The target is an ASCH domain-containing protein from a marine sediment metagenome.

Target sequence: MKELYSKYKIQKMNGKPIDPNAQYFVLRLDTDPAARAAMLTYAAGVERNGEVEFAEGIRGWIAPMSRGHFEQYINRSLKTMPRNQSFFHTKKQYRARTKTVTRRDGWAFAKVGDIVNGCEKCQGLRKGEKIVVMGQHRYTNLRWEPLSRMIDEPEYGKAEVILEGFPDMTPDEFVLFYCKAMNCTPKKLVHRMEYVFVTRAE

Starting minibinder sequence: MPRGVSDEELLRLILRLYQVVVGADGYREKRLAEIEGYLDSLGDEELAESVVELLVRAMRRQGDPDADLVEEAFRRWRRRRRQ

Predicted complex (target, then binder):
């Protein structure tokens, strides 16, 4: 609960005395949207009295602060929105929790410990279609490597196709499948993202 | 600020674009096409520019390198419309 009280000392910049009966109320414009709204109302009032350039000055002073507040709200909203990772081609493997590695052409911002949603489809949604979240996972190991490592190192590749959720594929078959889906060559540097499934957010 | 769009509506459009960007899966050209498709749905160049500018600024503040992808998609989208 806020209380009305005198929070500030007031003095003129030119050093002249303030009338001891003068009444002031100090509004902090940079953090208080109600203060900015009040100043815009004041600007309209002084404009009606013929002070057009003064009113324009007030509006010019307030506008950047209002934009800054809006931008801070955007930033906070982005932080609270869970990132969605699509498993469109591997829905069954994700739901079965047998896929614990995914190779992506991005997600460079991801860090070990990040929790994300695993989704059936995150883009190309029709009007009214909702994102279907299948579960959540937490990254435990992240590295970039050539896709071709899976075929150049056969024992590594055999283990990796299982972790990708394709236990019946050879590494060569998986790499061909990946390259066709991702329109790339085996030389492509991919983000190998390893994760565990999280049950808490279900 | 685009004419006739409230702050609330503008925010919704910005956050929706963000969902498209972070949810995009596949190779770079496919991701660019998804972003351009969203911009097509906005229609108005001034609105699209405002949405992109505000999102890119927010993403860069957070260190998200996909801000560059959004800017590239916008430049490609605008180039196609102006031809």
């Amino acid at each position: 609960m806020k209380e009305l009280y005198s929070k500030y000392k007031i003095q003129k910049m030119n050093g002249k005395p303030i009338d001891p009966n003068a009444q002031y109320f100090v509004l902090r414009l940079d953090t208080d949207p109600a203060a900015r709204a009040a100043m815009l109302t004041y600007a309209a009032g002084v404009e009606r009295n013929g002070e057009v350039e003064f009113a324009e000055g007030i509006r010019g002073w307030i506008a950047p602060m209002s934009r800054g507040h809006f931008e801070q709200y955007i930033n906070r909203s982005l932080k609270t929105m869970p990132r969605n990772q699509s498993f469109f081609h591997t829905k069954k493997q994700y739901r079965a929790r047998t896929k614990t590695v995914t190779r992506r052409d991005g997600w460079a911002f991801a860090k070990v410990g990040d929790i994300v949603n695993g989704c059936e489809k995150c883009q190309g949604l029709r009007k009214g279609e909702k994102i279907v979240v299948m579960g959540q996972h937490r990254y435990t190991n992240l590295r970039w490597e050539p896709l071709s490592r899976m075929i150049d190192e056969p024992e590594y590749g055999k283990a990796e196709v299982i972790l990708e959720g394709f236990p019946d594929m050879t590494p060569d078959e998986f790499v061909l499948f990946y390259c066709k889906a991702m329109n790339c060559t085996p030389k492509k540097l991919v983000h190998r993202m390893e994760y565990v499934f999280v049950t808490r957010a279900e | 600020m685009p004419r006739g769009v409230s702050d609330e509506e503008l925010l919704r459009l910005i956050l929706r674009l963000y969902q498209v960007v972070v949810g995009a899966d596949g190779y770079r050209e496919k991701r660019l096409a998804e972003i351009e498709g969203y911009l097509d749905s906005l229609g108005d160049e001034e609105l699209a520019e405002s949405v992109v500018e505000l999102l890119v600024r927010a993403m860069r503040r957070q260190g998200d390198p996909d801000a560059d992808l959004v800017e590239e998609a916008f430049r490609r989208w605008r180039r196609r419309r102006r031809q």

Every structure and effect described here is a computed prediction rather than a measurement.

Is binding gained or reduced with aspartate in place of the binder's Leu54 and leucine in place of Arg57?

Prediction: Reduced, so the starting design remains the reference, the best design so far. Leu54 rests against target Phe70 and Glu71, and Arg57 forms a salt bridge with Glu71. The variant cannot be placed reliably, but it plausibly sacrifices both hydrophobic packing and charge pairing.

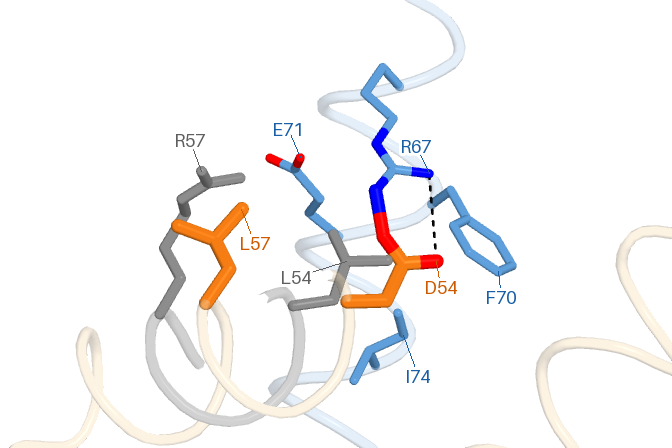
Aspartate and leucine (orange) in place of Leu54 and Arg57 (gray), with target Arg67, Phe70, Glu71 and Ile74 (blue). Throughout, dashed lines are the polar contacts of just the one model drawn; a bond that most other predictions lack is treated as absent in the text.

Tryptophan in place of Ile14, threonine in place of Diminutive Asp25: good idea or bad idea for binding?

Prediction: Bad idea; binding drops sharply, and the bound arrangement is uncertain. Tryptophan may crowd target Phe70 and Ile74, where Ile14 fits, while neutral threonine cannot keep the salt bridge to target Arg104.

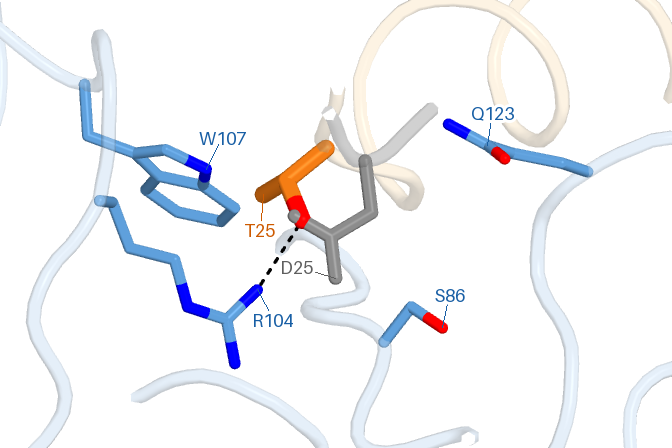
Threonine in place of Asp25, with target Arg104, Trp107 and Gln123.

How do aspartate in place of Leu11 and methionine in place of Tyr27 affect recognition of the target?

Prediction: Recognition suffers greatly, with no dependable placement. Leu11 meets target Phe70, Tyr73 and Ile74, a hydrophobic patch where burying a charge is probably costly. Tyr27's contacts with target Met182 and Asn183 may also be disturbed.

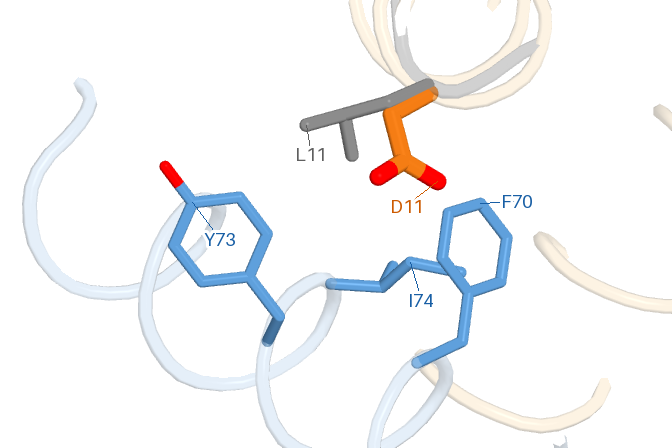
Aspartate in place of Leu11, overlaid on the earlier pose, with target Phe70, Tyr73 and Ile74.

Is the variant with tyrosine in place of Arg28 and threonine in place of Asp64 worse at binding than the reference?

Prediction: Yes, it is worse, and its position is unclear. Arg28 only grazes target Asp105, so losing Asp64's salt bridge to target Arg83 seems the likelier cause.

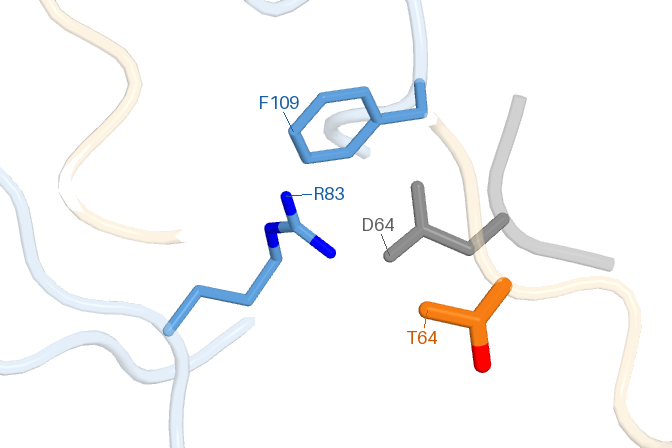
Threonine in place of Asp64, with target Arg83 and Phe109.

Would one anticipate weaker binding with phenylalanine in place of Ile14 and glutamine in place of Glu34?

Prediction: Yes, far weaker, and no clear arrangement emerges. A rigid ring may not fit Ile14's space beside target Phe70 and Ile74, though Glu34, which touches target Gln123, could also matter.

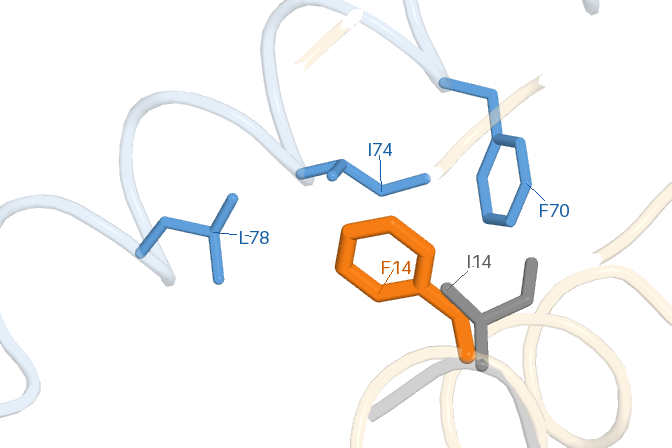
Phenylalanine in place of Ile14, with target Phe70, Ile74 and Leu78.

Is binding gained or reduced with serine in place of Val22 and glutamate in place of Arg61?

Prediction: Gained, and this variant becomes the reference. Ser22 keeps valine's contact with target Arg83 and adds a hydrogen bond to the Asn84 backbone. Position 61 trades a salt bridge with target Glu71 for a hydrogen bond to Asn75. Binder Asp25 also gains bonds to target Ser86 and Trp107, so the new polar contacts may together outweigh the lost bridge.

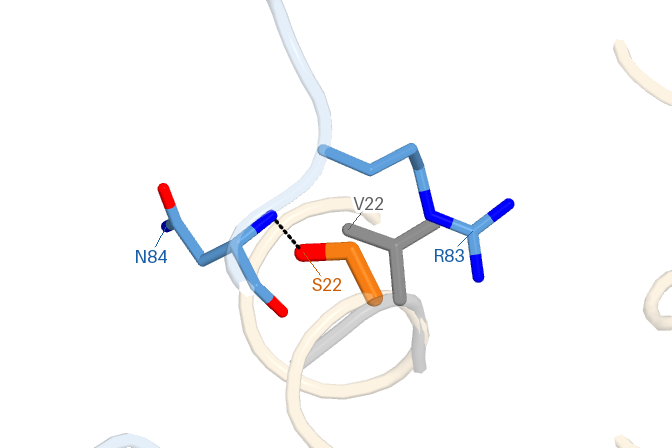
Serine in place of Val22, with target Arg83 and Asn84.

Threonine in place of Ile14, alanine in place of Leu55: good idea or bad idea for binding?

Prediction: Bad idea; binding falls steeply, leaving the placement in doubt. Ile14 covers target Phe70 and Ile74, and Leu55 meets target Leu78. Smaller side chains probably leave this hydrophobic surface poorly filled.

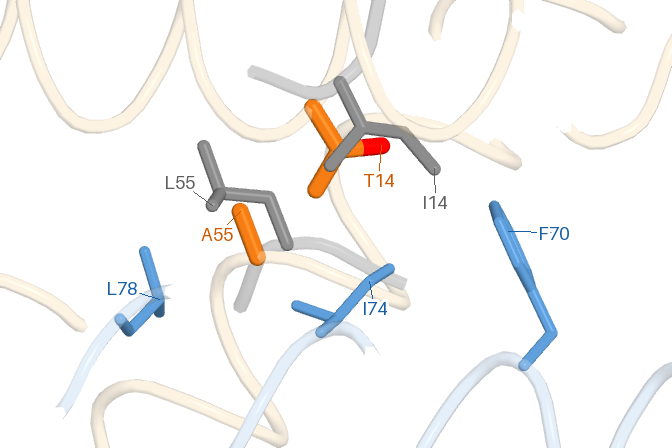
Threonine and alanine in place of Ile14 and Leu55, with target Phe70, Ile74 and Leu78.

What happens to recognition with valine in place of Asp7, tyrosine in place of Leu11 and serine in place of Ala58?

Prediction: Recognition improves, and all three substitutions carry forward. Val7 keeps the contact with target Phe70 and adds Pro64. Tyr11 retains target Phe70 and Tyr73, gives up Ile74 and hydrogen-bonds to Ser77. Ser58 turns a glancing contact with target Asn75 into a hydrogen bond. Binder Glu53 also pairs with target Arg67, so the credit cannot be assigned to one change.

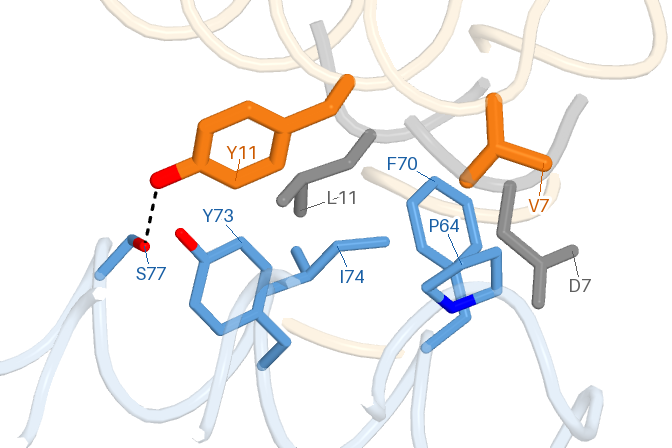
Tyrosine and valine in place of Leu11 and Asp7, with target Pro64, Phe70, Tyr73 and Ser77.

Is the variant with serine in place of Tyr27 and arginine in place of Lys30 a worse binder than the reference?

Prediction: No, it is better, and becomes the reference. Position 27 leaves target Asn183 and merely brushes Asp105, while position 30 still hardly reaches target Gln123. The benefit may be indirect: binder Ala24, in the same loop as Ser27, now nestles against target Trp107 and Phe109 and forms a backbone hydrogen bond with Trp107.

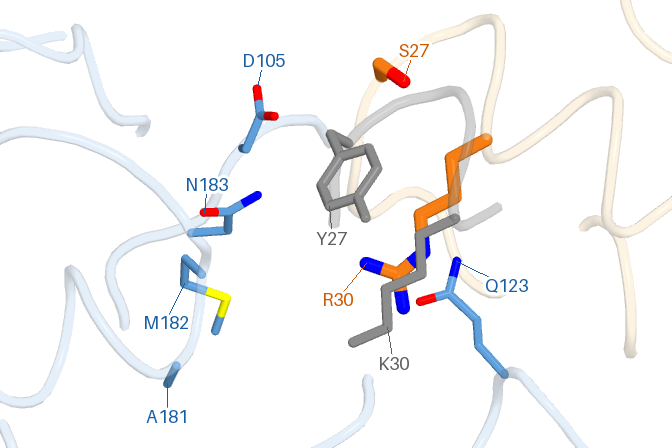
Serine and arginine in place of Tyr27 and Lys30, with target Asp105, Gln123 and Asn183.

Would one anticipate weaker binding with tyrosine in place of Leu10 and lysine in place of Gln19?

Prediction: Yes, weaker binding is anticipated. Position 10 still meets target Phe70, while position 19 moves from target Ile131 to Met81. Binder Ala24 loses its backbone bond to target Trp107, which may explain the decline.

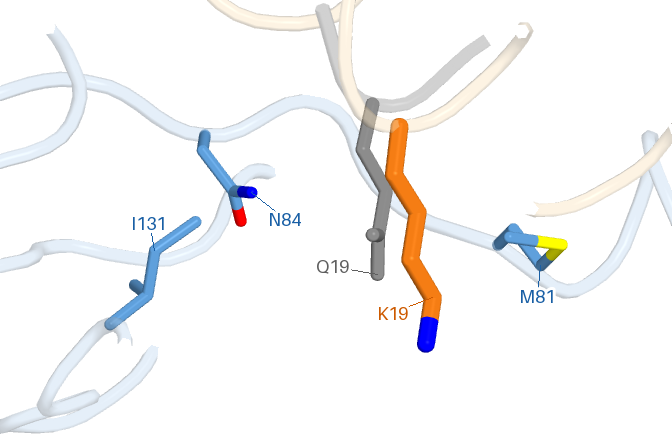
Lysine in place of Gln19, with target Met81, Asn84 and Ile131.

Is binding gained or reduced with phenylalanine in place of Leu55 and glutamate in place of both Gln62 and Asp64?

Prediction: Greatly reduced, with no trustworthy structure. Glutamate cannot donate a hydrogen bond to the target's Asn75 backbone as Gln62 can, and may be too long for Asp64's bridge to target Arg83. Phenylalanine also adds bulk near target Leu78.

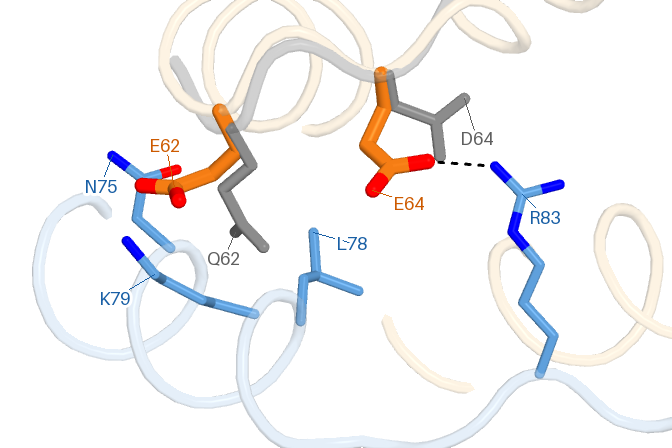
Glutamate in place of Gln62 and Asp64, with target Asn75, Leu78 and Arg83.

Isoleucine in place of Leu15, alanine in place of Glu53: good idea or bad idea for binding?

Prediction: Good idea; affinity rises, and both substitutions join the reference. Ile15 touches target Met81 as leucine does, while Ala53 gives up the salt bridge to target Arg67. The contacts do not explain the gain.

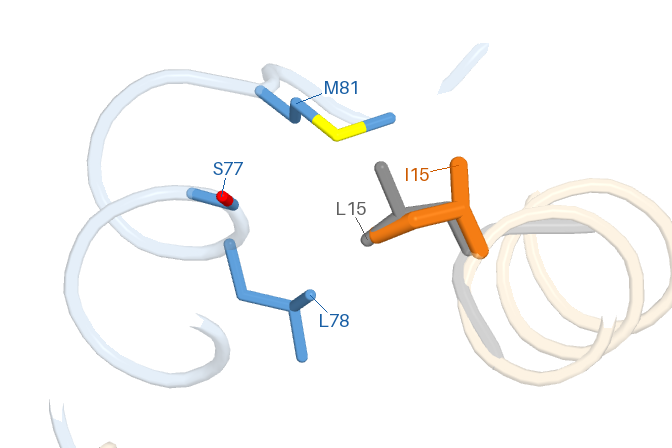
Isoleucine in place of Leu15, with target Ser77, Leu78 and Met81.

How does recognition respond to leucine in place of Tyr11 and valine in place of Ser22?

Prediction: It suffers badly, and the binder's position becomes uncertain. Restoring these starting residues removes two hydroxyl groups, suggesting that the hydrogen bonds to target Ser77 and Asn84 matter, singly or together.

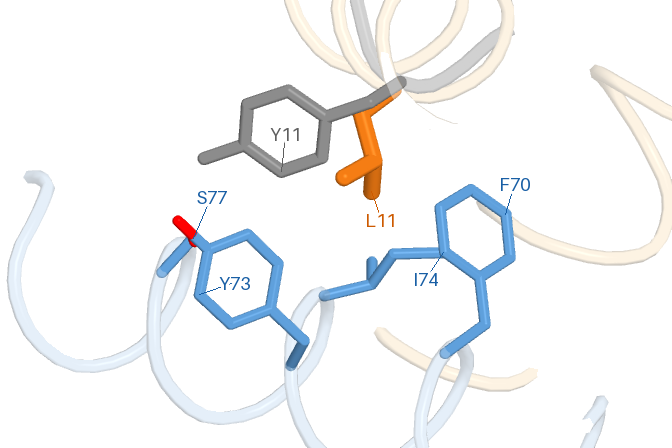
Leucine in place of Tyr11, overlaid on the earlier pose, with target Phe70, Tyr73 and Ser77.

Is the variant with arginine in place of Tyr11 and methionine in place of Leu55 worse at binding than the reference?

Prediction: Yes, far worse. Arg11 abandons target Phe70, Tyr73 and Ser77 for Asn75 and Leu78. Met55 reaches target Phe70, and binder Gln62 loses its bond to target Asn75. As with aspartate, a charge seems ill suited to position 11.

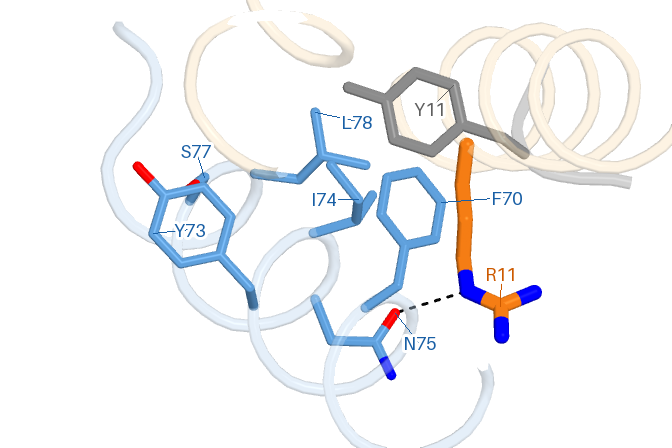
Arginine in place of Tyr11, with target Phe70, Tyr73, Asn75, Ser77 and Leu78.

Would one anticipate weaker binding with methionine in place of Ala24 and lysine in place of Asp25?

Prediction: Yes, much weaker. Met24 loses alanine's hold on target Trp107 and Phe109. Lys25 touches target Ser86 but forfeits the bonds to Arg104, Trp107 and Gln123. Added bulk and reversed charge probably unseat this binder loop.

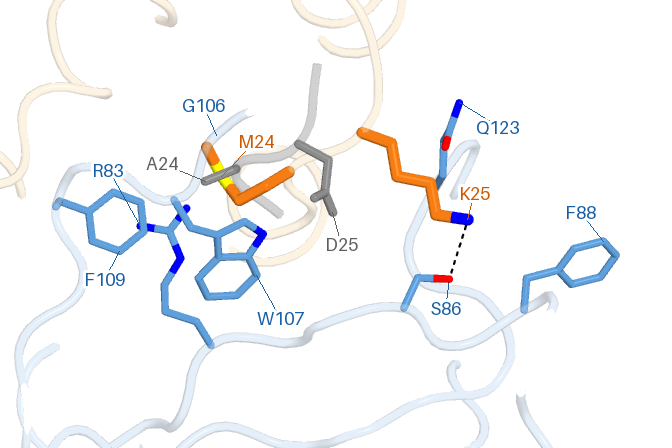
Lysine and methionine in place of Asp25 and Ala24, with target Ser86, Trp107, Phe109 and Gln123.

Is binding gained or reduced with glutamate in place of Ala24 and histidine in place of Glu61?

Prediction: Sharply reduced. Glu24 hydrogen-bonds to target Trp107 but loses the backbone pairing and the Phe109 contact, again suggesting that a small residue fits best. His61 touches target Asn75 without glutamate's hydrogen bond.

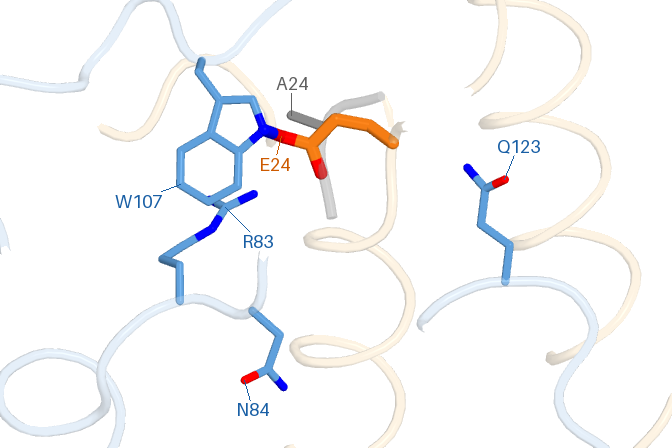
Glutamate in place of Ala24, the old binder overlaid on the new pose, with target Arg83, Trp107 and Gln123.

Glutamate in place of Val7, phenylalanine in place of Tyr11: good idea or bad idea for binding?

Prediction: Bad idea; binding drops. Glu7 keeps target Phe70 but loses Pro64. Phe11 preserves the aromatic packing yet lacks the hydroxyl that bonds to target Ser77. Either loss could be responsible.

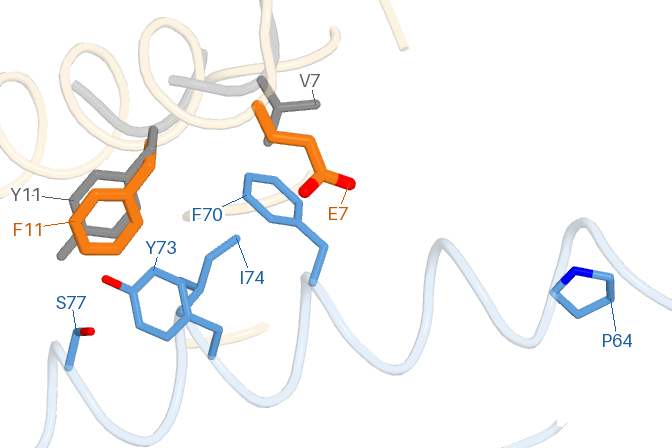
Phenylalanine and glutamate in place of Tyr11 and Val7, with target Pro64, Phe70, Tyr73 and Ser77.

What is the effect on recognition of arginine in place of Val7 and valine in place of Ser22?

Prediction: Recognition suffers severely, and the complex cannot be modelled with confidence. Long, charged arginine may fit poorly against target Pro64 and Phe70, while valine lacks serine's hydroxyl for bonding to the target's Asn84 backbone.

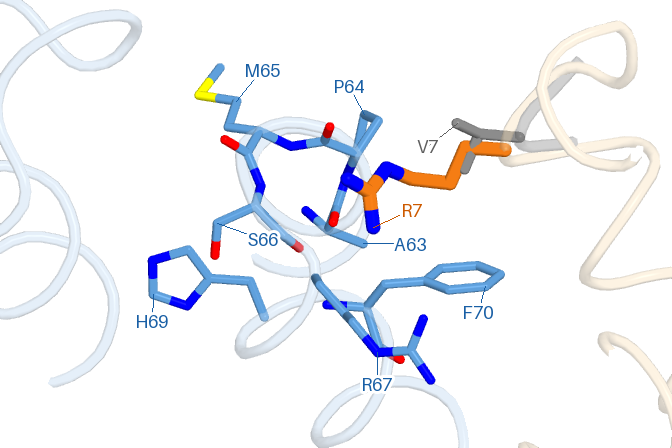
Arginine in place of Val7, overlaid on the earlier pose, with target Pro64, Arg67 and Phe70.

The best design overall carries Val7, Tyr11, Ile15, Ser22, Ser27, Arg30, Ala53, Ser58 and Glu61. It is predicted to bind far better than the starting design, through a confidently modelled interface.

Final sequence: MPRGVSVEELYRLIIRLYQVVSGADGSRERRLAEIEGYLDSLGDEELAESVVALLVRSMREQGDPDADLVEEAFRRWRRRRRQ

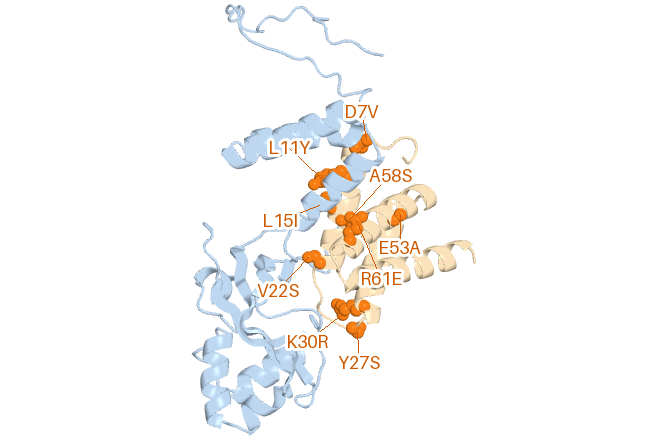
The final complex, with the target pale blue, the binder pale orange and side chains that differ from the start as orange spheres.

What does this target want from a binder?

Because the substitutions come in groups, individual preferences are inferences. The predictions favor hydrophobic cover for the target's Phe70, Tyr73, Ile74, Leu78 and Met81, supplied by binder Val7, Leu10, Tyr11, Ile14, Ile15 and Tyr18 on the first helix and Leu54 on the third. Around that core they favor hydrogen bonds: binder Tyr11 to target Ser77, binder Ser22 to target Asn84, and binder Ser58, Glu61 and Gln62 to target Asn75. In the binder's loops they favor a small Ala24 against target Trp107, and aspartates at 25 and 64 facing target Arg104 and Arg83.

They disfavor charge at binder positions 7, 11 and 54, aromatic or polar replacements for Ile14, valine at 22, bulk at 24, and the loss of either loop aspartate.